Researcher: A glycine at the very tip of the chain distinguishes this site, ending the Gly-Gly tail of the molybdopterin synthase sulfur carrier subunit from Neoptera.

The target is: MSCGDTEKKKINIRILFFAKSRELAGLDEASFGLESSSITSLDLLGKISAAYNLEAIKTTIILAINQSYCNISEEEQLHLKEGDEIAIIPPLSGG

The starting antibody Fv is: VH: QVQLVQSGAEVKKPGSSVKVSCKASGYTADFSYTSWVRQAPGQGLEYLGYIFEAINLVNYNDKFKGRVTITADKSTSTAYMELSSLRSEDTAVYYCARHEEDDNGEDTSVWGQGTMVTVSS VL: DVVMTQSPLSLPVTLGQPASISCRSSQSVDDSSGYSSLYWFQQRPGQSPRRLIYKVSIRSSGVPDRFSGSGSGTDFTLKISRVEAEDVGVYYCMQSQFFSYTFGQGTKLEIK

Predicted starting complex, target first:
Amino acid sequence: MSCGDTEKKKINIRILFFAKSRELAGLDEASFGLESSSITSLDLLGKISAAYNLEAIKTTIILAINQSYCNISEEEQLHLKEGDEIAIIPPLSGG
Amino acid sequence: QVQLVQSGAEVKKPGSSVKVSCKASGYTADFSYTSWVRQAPGQGLEYLGYIFEAINLVNYNDKFKGRVTITADKSTSTAYMELSSLRSEDTAVYYCARHEEDDNGEDTSVWGQGTMVTVSS
Amino acid sequence: DVVMTQSPLSLPVTLGQPASISCRSSQSVDDSSGYSSLYWFQQRPGQSPRRLIYKVSIRSSGVPDRFSGSGSGTDFTLKISRVEAEDVGVYYCMQSQFFSYTFGQGTKLEIK
């Protein structure tokens, strides 16, 4: 098996919702399927926001992937794995 | 009403470490942030870093990223900041602050009383 | 790092008169929606800082309405419509658009 094609394999990621995103999604967490393990963070945010009713707060969300901050980018590809953890975090407002 | 109580003042020698605690009492949400800020005598405020406690997500000011460790113990509602390899210029009052945004979007901000850390030979 | 520059650094004010403090950032602190991640803190003598204003203009709970904030991009202002004795202290702006978050150098408000 070639490791080079695993990035195009369908995977399931784990999404954690906090604060307003938890209220809007109606869930503490979800399993979410992606058709490809390679995706930009902007596209990932778009897919999650559409799936879980987060469009109203999409521009204020902070993403963390496996407990590391994720800058939202339309250019750089993320390389996700089965079971990766995506946290939808409220912004930090002074403090 | 949340209150933050910090550990007491410390006198340390250069090269040692200090660990300051910040205990929250009262109601706290699972998704609070705890920030650490310091103030050298007669000087302004300087941000050290923060922790998003629900998933132990930390972020550190690059100036301190080799020397600062921020942690939290949710079972005791206590956050910690540890600064290693202390120097005289680390003499300051160290503050914790908590920020929460609840499900309704209401925003809270509370500061601890500060912890004086004196680094001297 | 984003540099936050306050003016003036020392602000003597007659009791009951207005006060105004300027904060300028070295780069825009607006987010993609046009909101600004700009905050104001007050530190009274011998006390911990407390947040007065978040997101440019929103007063924190318990902050009197004589405090107001305005601005966008790189230029922000804190105003106190009528200074009272308890307003003595140092005022700091802070940006949180770019980590690491940075404070202005502070403005010391005194009653003359």
């Amino acid at each position: 098996m070639s490791c080079g094609d695993t990035e195009k394999k369908k995977i399931n990621i784990r999404i954690l919702f906090f604060a307003k995103s938890r209220e809007l999604a109606g869930l503490d967490e979800a399993s979410f399927g992606l058709e490809s393990s390679s995706i930009t963070s902007l596209d990932l945010l778009g897919k999650i926001s559409a799936a879980y009713n987060l469009e109203a707060i999409k521009t204020t969300i902070i993403l963390a992937i496996n407990q590391s901050y994720c800058n939202i980018s339309e250019e750089e590809q993320l390389h996700l794995k089965e079971g990766d953890e995506i946290a939808i975090i409220p912004p930090l407002s002074g403090g | 009403q949340v209150q933050l109580v910090q550990s007491g003042a410390e006198v340390k020698k250069p090269g040692s470490s200090v660990k300051v605690s910040c205990k929250a009492s009262g109601y706290t949400a699972d998704f609070s942030y705890t920030s650490w800020v310091r103030q050298a005598p007669g000087q302004g405020l300087e941000y050290l870093g923060y922790i998003f406690e629900a998933i132990n997500l930390v972020n550190y000011n690059d100036k301190f990223k080799g020397r600062v460790t921020i942690t939290a113990d949710k079972s005791t509602s206590t956050a910690y900041m540890e600064l290693s390899s202390l120097r005289s210029e680390d003499t300051a009052v160290y503050y914790c602050a908590r920020h929460e945004e609840d499900d309704n979007g209401e925003d809270t901000s509370v500061w601890g009383q500060g912890t004086m850390v004196t680094v001297s030979s | 790092d984003v540099v936050m520059t306050q003016s003036p650094l020392s602000l003597p004010v007659t009791l009951g008169q207005p006060a105004s403090i300027s904060c300028r950032s070295s780069q825009s602190v607006d987010d993609s929606s046009g909101y600004s991640s700009l905050y104001w803190f007050q530190q009274r003598p011998g006390q911990s800082p407390r947040r007065l204003i978040y997101k440019v203009s929103i007063r924190s709970s318990g902050v009197p309405d004589r405090f107001s904030g305005s601005g966008s991009g790189t230029d922000f202002t804190l105003k106190i419509s009528r200074v009272e004795a308890e307003d003595v202290g140092v005022y700091y702006c802070m940006q949180s658009q770019f980590f690491s978050y940075t404070f202005g150098q502070g403005t010391k408000l005194e009653i003359k």

Modeller: All structures and binding outcomes here are computed, not measured. Numbering is sequential along each chain. Binder residues are marked heavy or light, and the rest are the target's.

Researcher: Heavy Tyr33 lies against Pro90 and Leu92 and hydrogen-bonds to the Pro90 backbone, while heavy Ser35 bonds to the Gly95 backbone. Do heavy Tyr33→Phe and Ser35→Asp together weaken or strengthen the association?

Modeller: They greatly weaken the predicted association, leaving no reliable pose. Losing the tyrosine hydroxyl could be responsible, as could putting an acid near the terminal carboxylate.

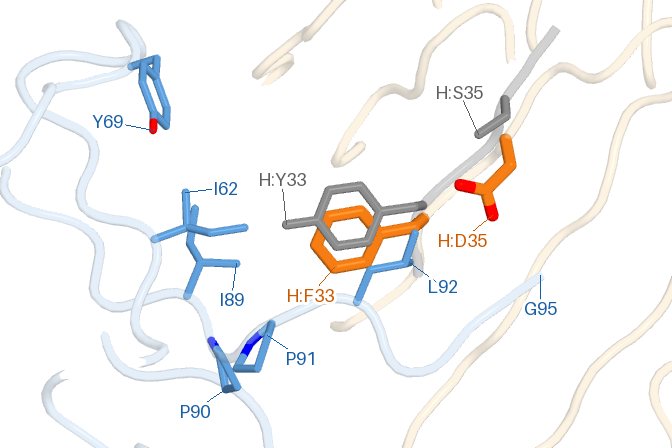
Heavy Tyr33→Phe and Ser35→Asp, old side chains gray and new ones orange, with target Pro90, Leu92 and Gly95 in blue. Only one of the repeated predictions is pictured each time, with dashes for its possible hydrogen bonds; the description keeps to bonds found in a majority of the models.

Researcher: Heavy Phe31 touches Phe18 and Ala19. How does heavy Phe31→Tyr alter the interaction?

Modeller: The predicted interaction is enhanced, and this becomes the working design. The ring keeps both partners, so contacts don't explain the gain.

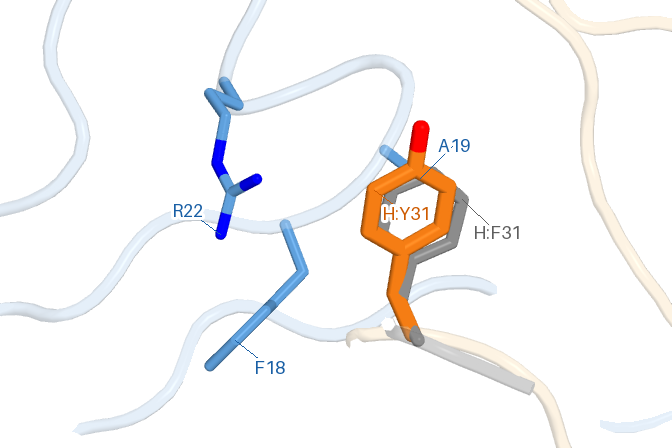
Heavy Phe31→Tyr beside Phe18, Ala19 and Arg22.

Researcher: Heavy Phe52 rests on Phe18, Ile89 and Pro90. How would heavy Phe52→Ser change engagement?

Modeller: Modelled engagement weakens sharply, with no dependable pose. Serine is probably too small and polar for this hydrophobic patch.

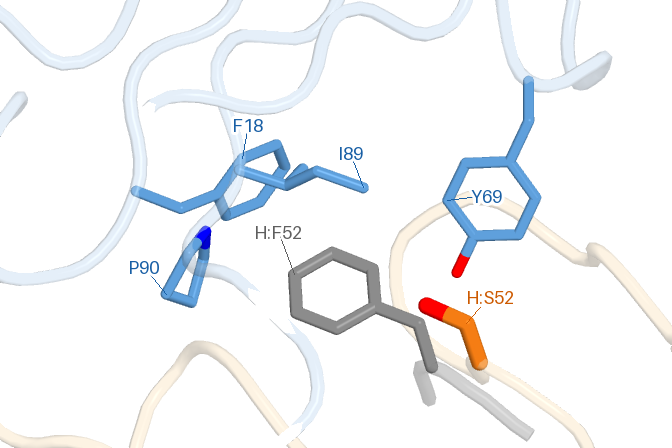
Heavy Phe52→Ser with Phe18, Ile89 and Pro90.

Researcher: Heavy Tyr33 contacts Pro90 through Leu92, while heavy Arg98 has no steady target partner. Does a variant with heavy Tyr33→Pro and Arg98→Ile lose or gain affinity?

Modeller: It loses a great deal of predicted affinity, and its placement is uncertain. Proline removes the aromatic ring and its hydrogen bond, though the other swap might also disturb the base of CDR-H3.

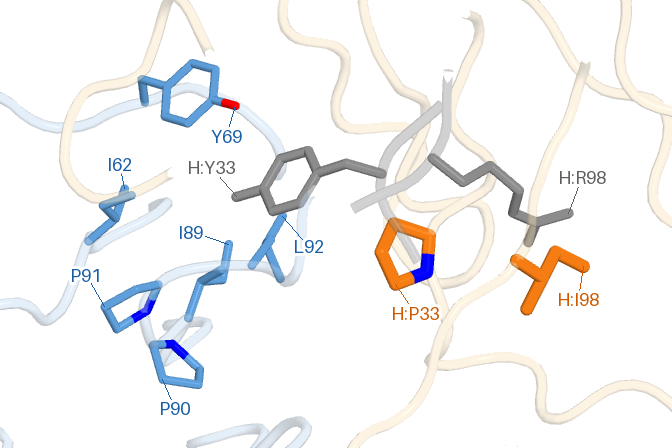
Heavy Tyr33→Pro and Arg98→Ile with Pro90, Pro91 and Leu92.

Researcher: Light Tyr54, in the framework, grazes Ser93, and light Phe99 meets Tyr69. Are light Tyr54→Ile and Phe99→Leu good or bad news?

Modeller: Bad news for predicted binding. The isoleucine still grazes Ser93, but the leucine lets go of Tyr69. That lost aromatic contact is a plausible cause, though neither swap is isolated.

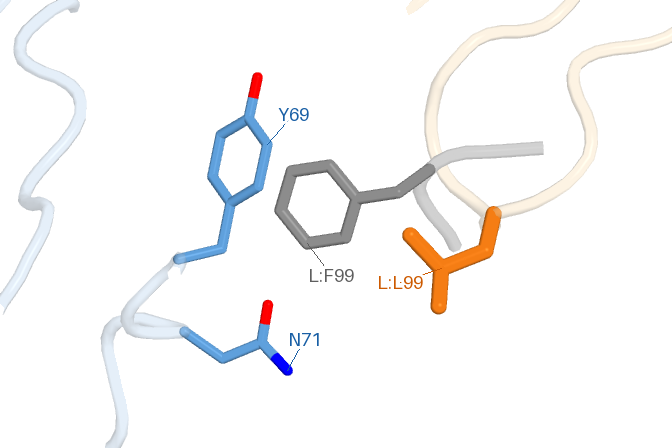
Light Phe99→Leu near Tyr69 and Asn71.

Researcher: Heavy Glu101 brushes Ala19, Pro90 and Pro91, and light Gln97 makes no lasting contact. Which way does binding move with heavy Glu101→Tyr and light Gln97→Met?

Modeller: Upward in the prediction, so both join the working design. The tyrosine covers both prolines and hydrogen-bonds to the Pro91 backbone, while the methionine finds no partner. That suggests the ring matters, without proving it.

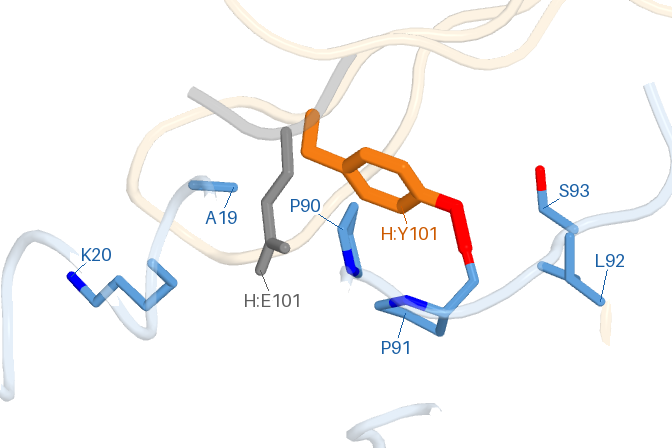
Heavy Glu101→Tyr with Ala19, Pro90 and Pro91.

Researcher: With that ring on the prolines, does heavy Tyr101→Asp weaken or strengthen the association?

Modeller: It weakens the computed association. Aspartate touches Ala19 instead, giving up the prolines and the backbone bond. This nonpolar surface seems to prefer a ring to either acid.

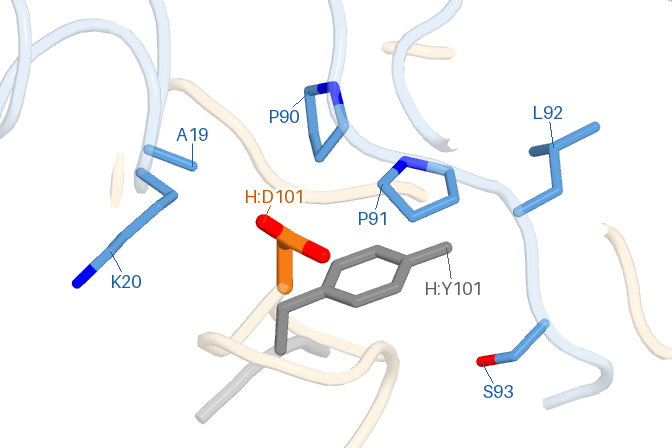
Heavy Tyr101→Asp with Ala19, Pro90 and Pro91.

Researcher: Heavy His99 touches and hydrogen-bonds to Ser93. How does heavy His99→Asn alter the interaction?

Modeller: The predicted interaction is about the same, and histidine stays. Asparagine touches Gly95 and preserves the Ser93 bond, which may be why it can stand in.

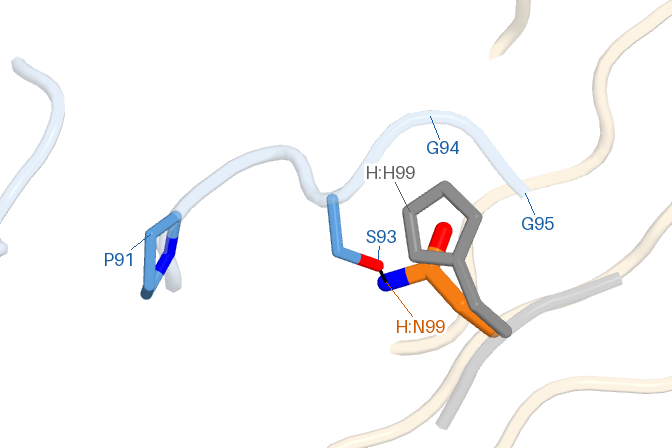
Heavy His99→Asn beside Ser93, Gly94 and Gly95.

Researcher: How would heavy Tyr33→Trp, enlarging the ring on Pro90 and Leu92, change engagement?

Modeller: It weakens modelled engagement. Tryptophan keeps Leu92 and the Pro90 backbone bond and reaches Ile62, Tyr69 and Ile89, but no longer lies against Pro90. Light Phe99 also loses Cys70. The extra bulk may spoil the fit despite reaching further.

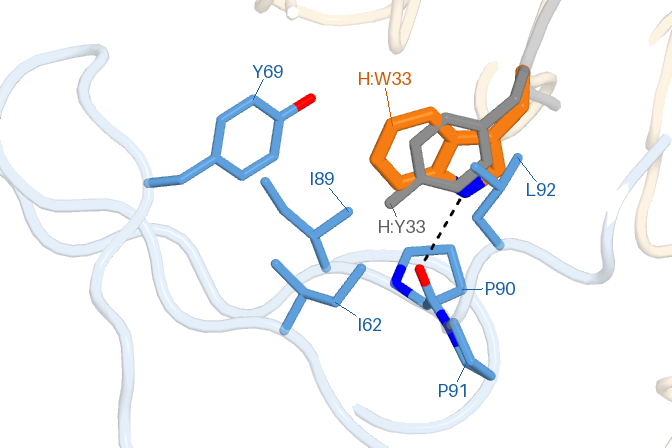
Heavy Tyr33→Trp among Ile62, Tyr69, Ile89, Pro90 and Leu92.

Researcher: Heavy Ala54 touches Phe18, and heavy Ser109 bonds to the Gly95 backbone. Do heavy Ala54→Met and Ser109→Tyr bring a loss or gain of affinity?

Modeller: A large predicted loss. Both keep their partners, and the tyrosine presses against Gly95, but heavy His99 and heavy Trp111 lose hydrogen bonds to the tail. Crowding there is plausible, though the methionine may contribute.

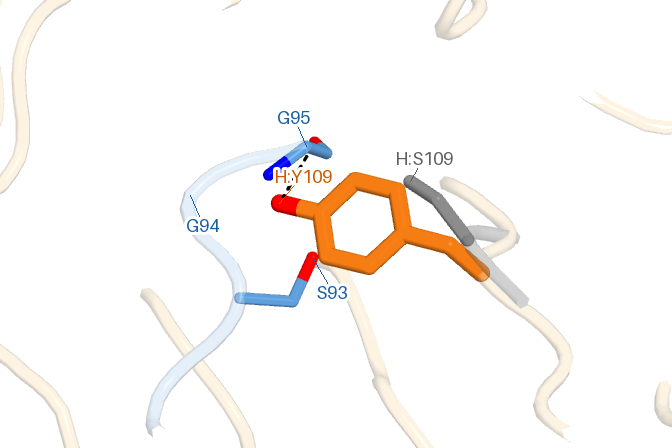
Heavy Ser109→Tyr beside Ser93, Gly94 and Gly95.

Researcher: Heavy Glu106, in CDR-H3, has no stable contact with the target. Is heavy Glu106→Tyr good or bad news?

Modeller: Good news for predicted binding, and it enters the working design. Tyrosine has no stable partner either, although light Arg51 gains a bond to the Ser93 backbone. The effect may be indirect, perhaps through loop shape or charge.

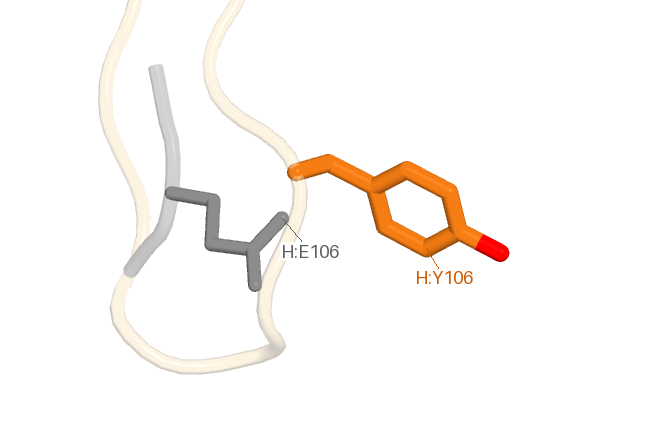
Heavy Glu106→Tyr, with no target residue near enough to draw.

Researcher: Light Ser37, in CDR-L1, also lacks a regular partner. Which way does binding move with light Ser37→Tyr?

Modeller: Steeply downward in the prediction. The new ring reaches Pro91, but heavy Tyr33 stops resting on Pro90 and heavy Ala97 loses Gly95. The added bulk probably displaces the tail.

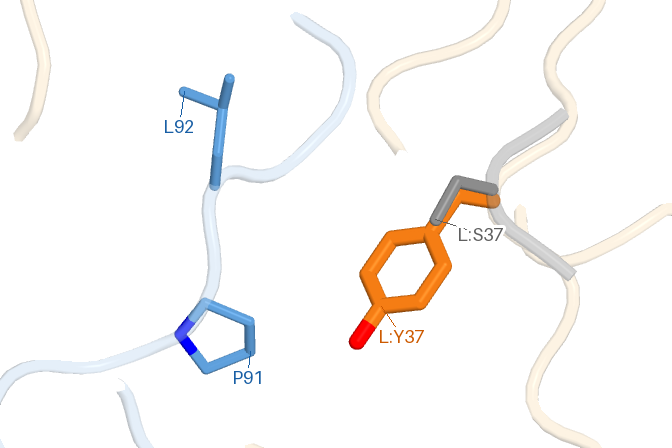
Light Ser37→Tyr near Pro91 and Leu92, with the old binder overlaid on the new pose.

Researcher: Does heavy Phe52→Ile, replacing the ring on Phe18, Ile89 and Pro90, weaken or strengthen the association?

Modeller: It greatly weakens the predicted association, and no trustworthy pose emerges. Since serine fares similarly, the patch seems to need a broad, flat ring, and hydrophobicity alone appears insufficient.

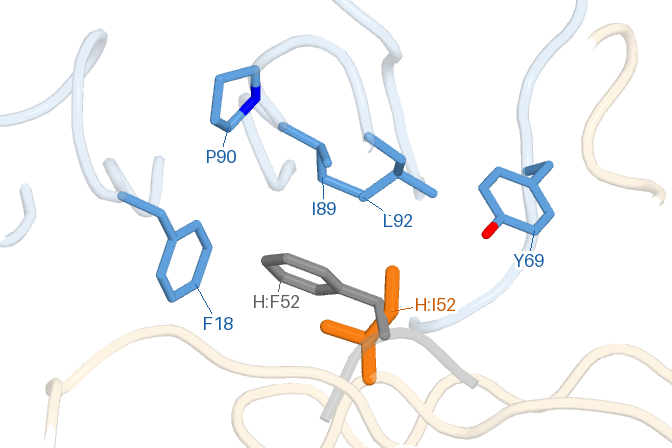
Heavy Phe52→Ile with Phe18, Ile89 and Pro90.

Researcher: Heavy Tyr101 now rests on Pro91, and heavy Asp107 skims Ser93. How do heavy Tyr101→Ile and Asp107→Glu alter the interaction?

Modeller: The computed interaction is diminished. Isoleucine retains Pro91, both new residues touch Ser93, and the light chain's bonds to the tail rearrange. Losing the ring may be the cost, but the swaps can't be separated.

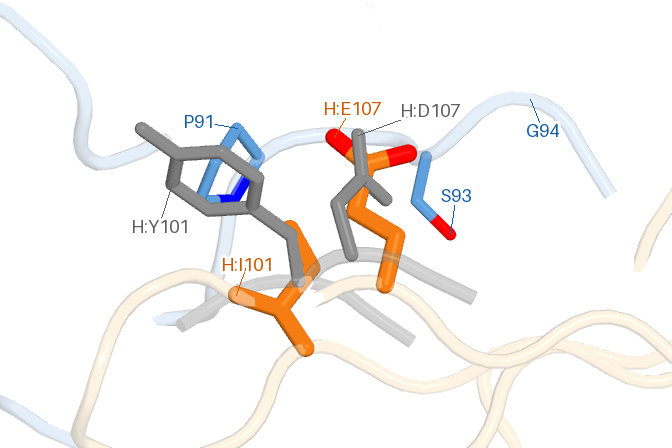
Heavy Tyr101→Ile and Asp107→Glu with Pro91, Ser93 and Gly94.

Researcher: Heavy Tyr31 touches Ala19, and heavy Asn104 hydrogen-bonds to Lys20. How would heavy Tyr31→Gln and Asn104→Asp change engagement?

Modeller: They weaken predicted engagement. Glutamine contacts Phe18 and Ala19 and bonds to the latter's backbone, but aspartate loses Lys20 despite their opposite charges. Light Tyr39 and light Arg51 also lose bonds to the tail. Either swap could be responsible.

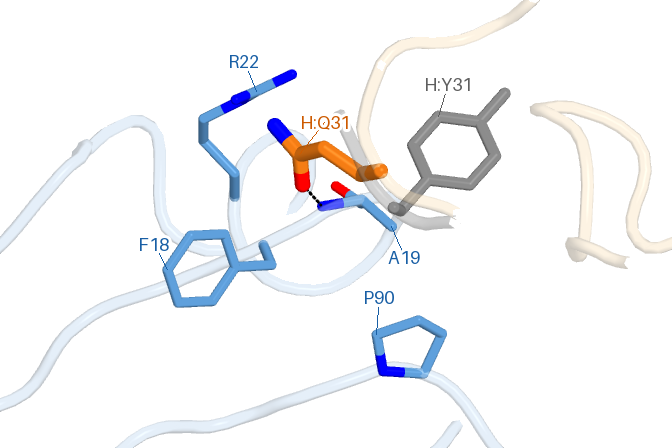
Heavy Tyr31→Gln beside Phe18, Ala19 and Arg22.

Researcher: Light Tyr35 only brushes Leu92. Does the light Tyr35→Met variant lose or gain affinity?

Modeller: It loses predicted affinity. Methionine makes no lasting contact, and the hydrogen bonds from light Tyr39 to Leu92 and from light Arg51 to the Ser93 side chain disappear. The ring may help position its neighbours.

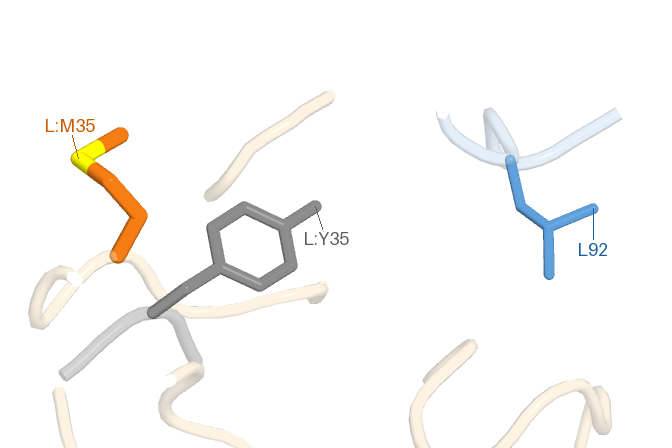
Light Tyr35→Met near Leu92.

Researcher: Heavy His99 now touches Ser93 and Gly95 and bonds to both backbones. Which way does binding move with heavy His99→Thr?

Modeller: Downward, as modelled. Threonine touches Gly95 but makes neither bond. Unlike asparagine, it may be too short to reach Ser93.

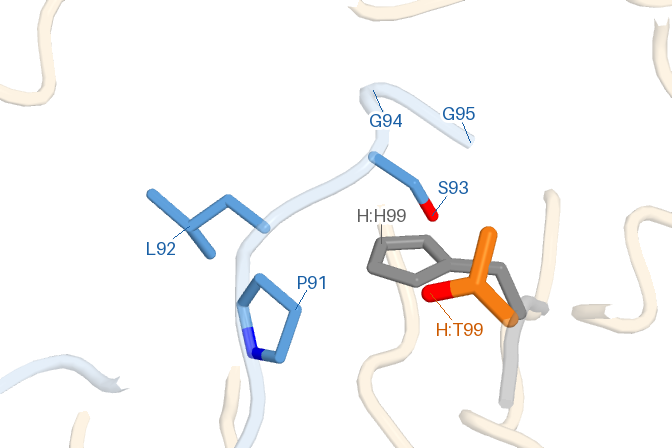
Heavy His99→Thr beside Ser93, Gly94 and Gly95.

Researcher: Which design comes out best overall?

Modeller: The one carrying heavy Phe31→Tyr, heavy Glu101→Tyr, heavy Glu106→Tyr and light Gln97→Met. It is predicted to bind far better than the start, with a confidently modelled interface.

Its sequence is: VH: QVQLVQSGAEVKKPGSSVKVSCKASGYTADYSYTSWVRQAPGQGLEYLGYIFEAINLVNYNDKFKGRVTITADKSTSTAYMELSSLRSEDTAVYYCARHEYDDNGYDTSVWGQGTMVTVSS VL: DVVMTQSPLSLPVTLGQPASISCRSSQSVDDSSGYSSLYWFQQRPGQSPRRLIYKVSIRSSGVPDRFSGSGSGTDFTLKISRVEAEDVGVYYCMQSMFFSYTFGQGTKLEIK

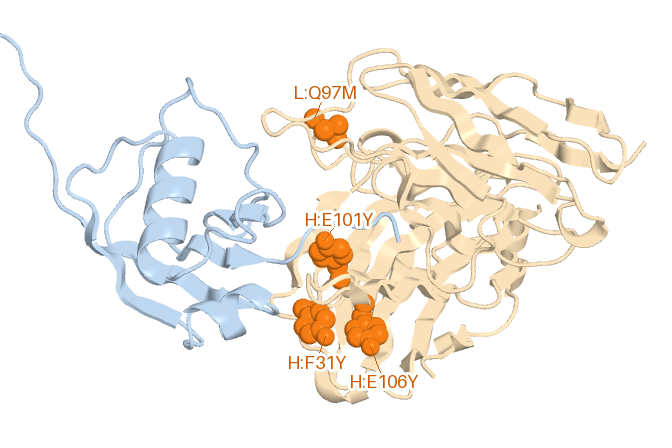
The whole final complex, target pale blue and binder pale orange, with side chains that differ from the start as orange spheres.

Researcher: What does this target want from a binder?

Modeller: The predictions favor aromatic rings on its nonpolar surface: heavy Phe52 over Phe18, Ile89 and Pro90, heavy Tyr33 on Pro90 and Leu92 with its backbone bond, and heavy Tyr101 on Pro91. Tyrosine is also preferred at heavy 31, beside Ala19, and at heavy 106 and light 35 despite little direct contact. Light Phe99 on Tyr69 is probably worth keeping.

The tail offers mostly backbone, and there the predictions favor hydrogen-bonding side chains with enough reach, such as histidine or asparagine at heavy 99, alongside light Tyr39 and light Arg51. They disfavor serine or isoleucine at heavy 52, tryptophan at heavy 33, an acid at heavy 101, and bulk beside the tail at light 37 and possibly heavy 109. A new contact can cost more than it adds if it unseats those already holding the tail.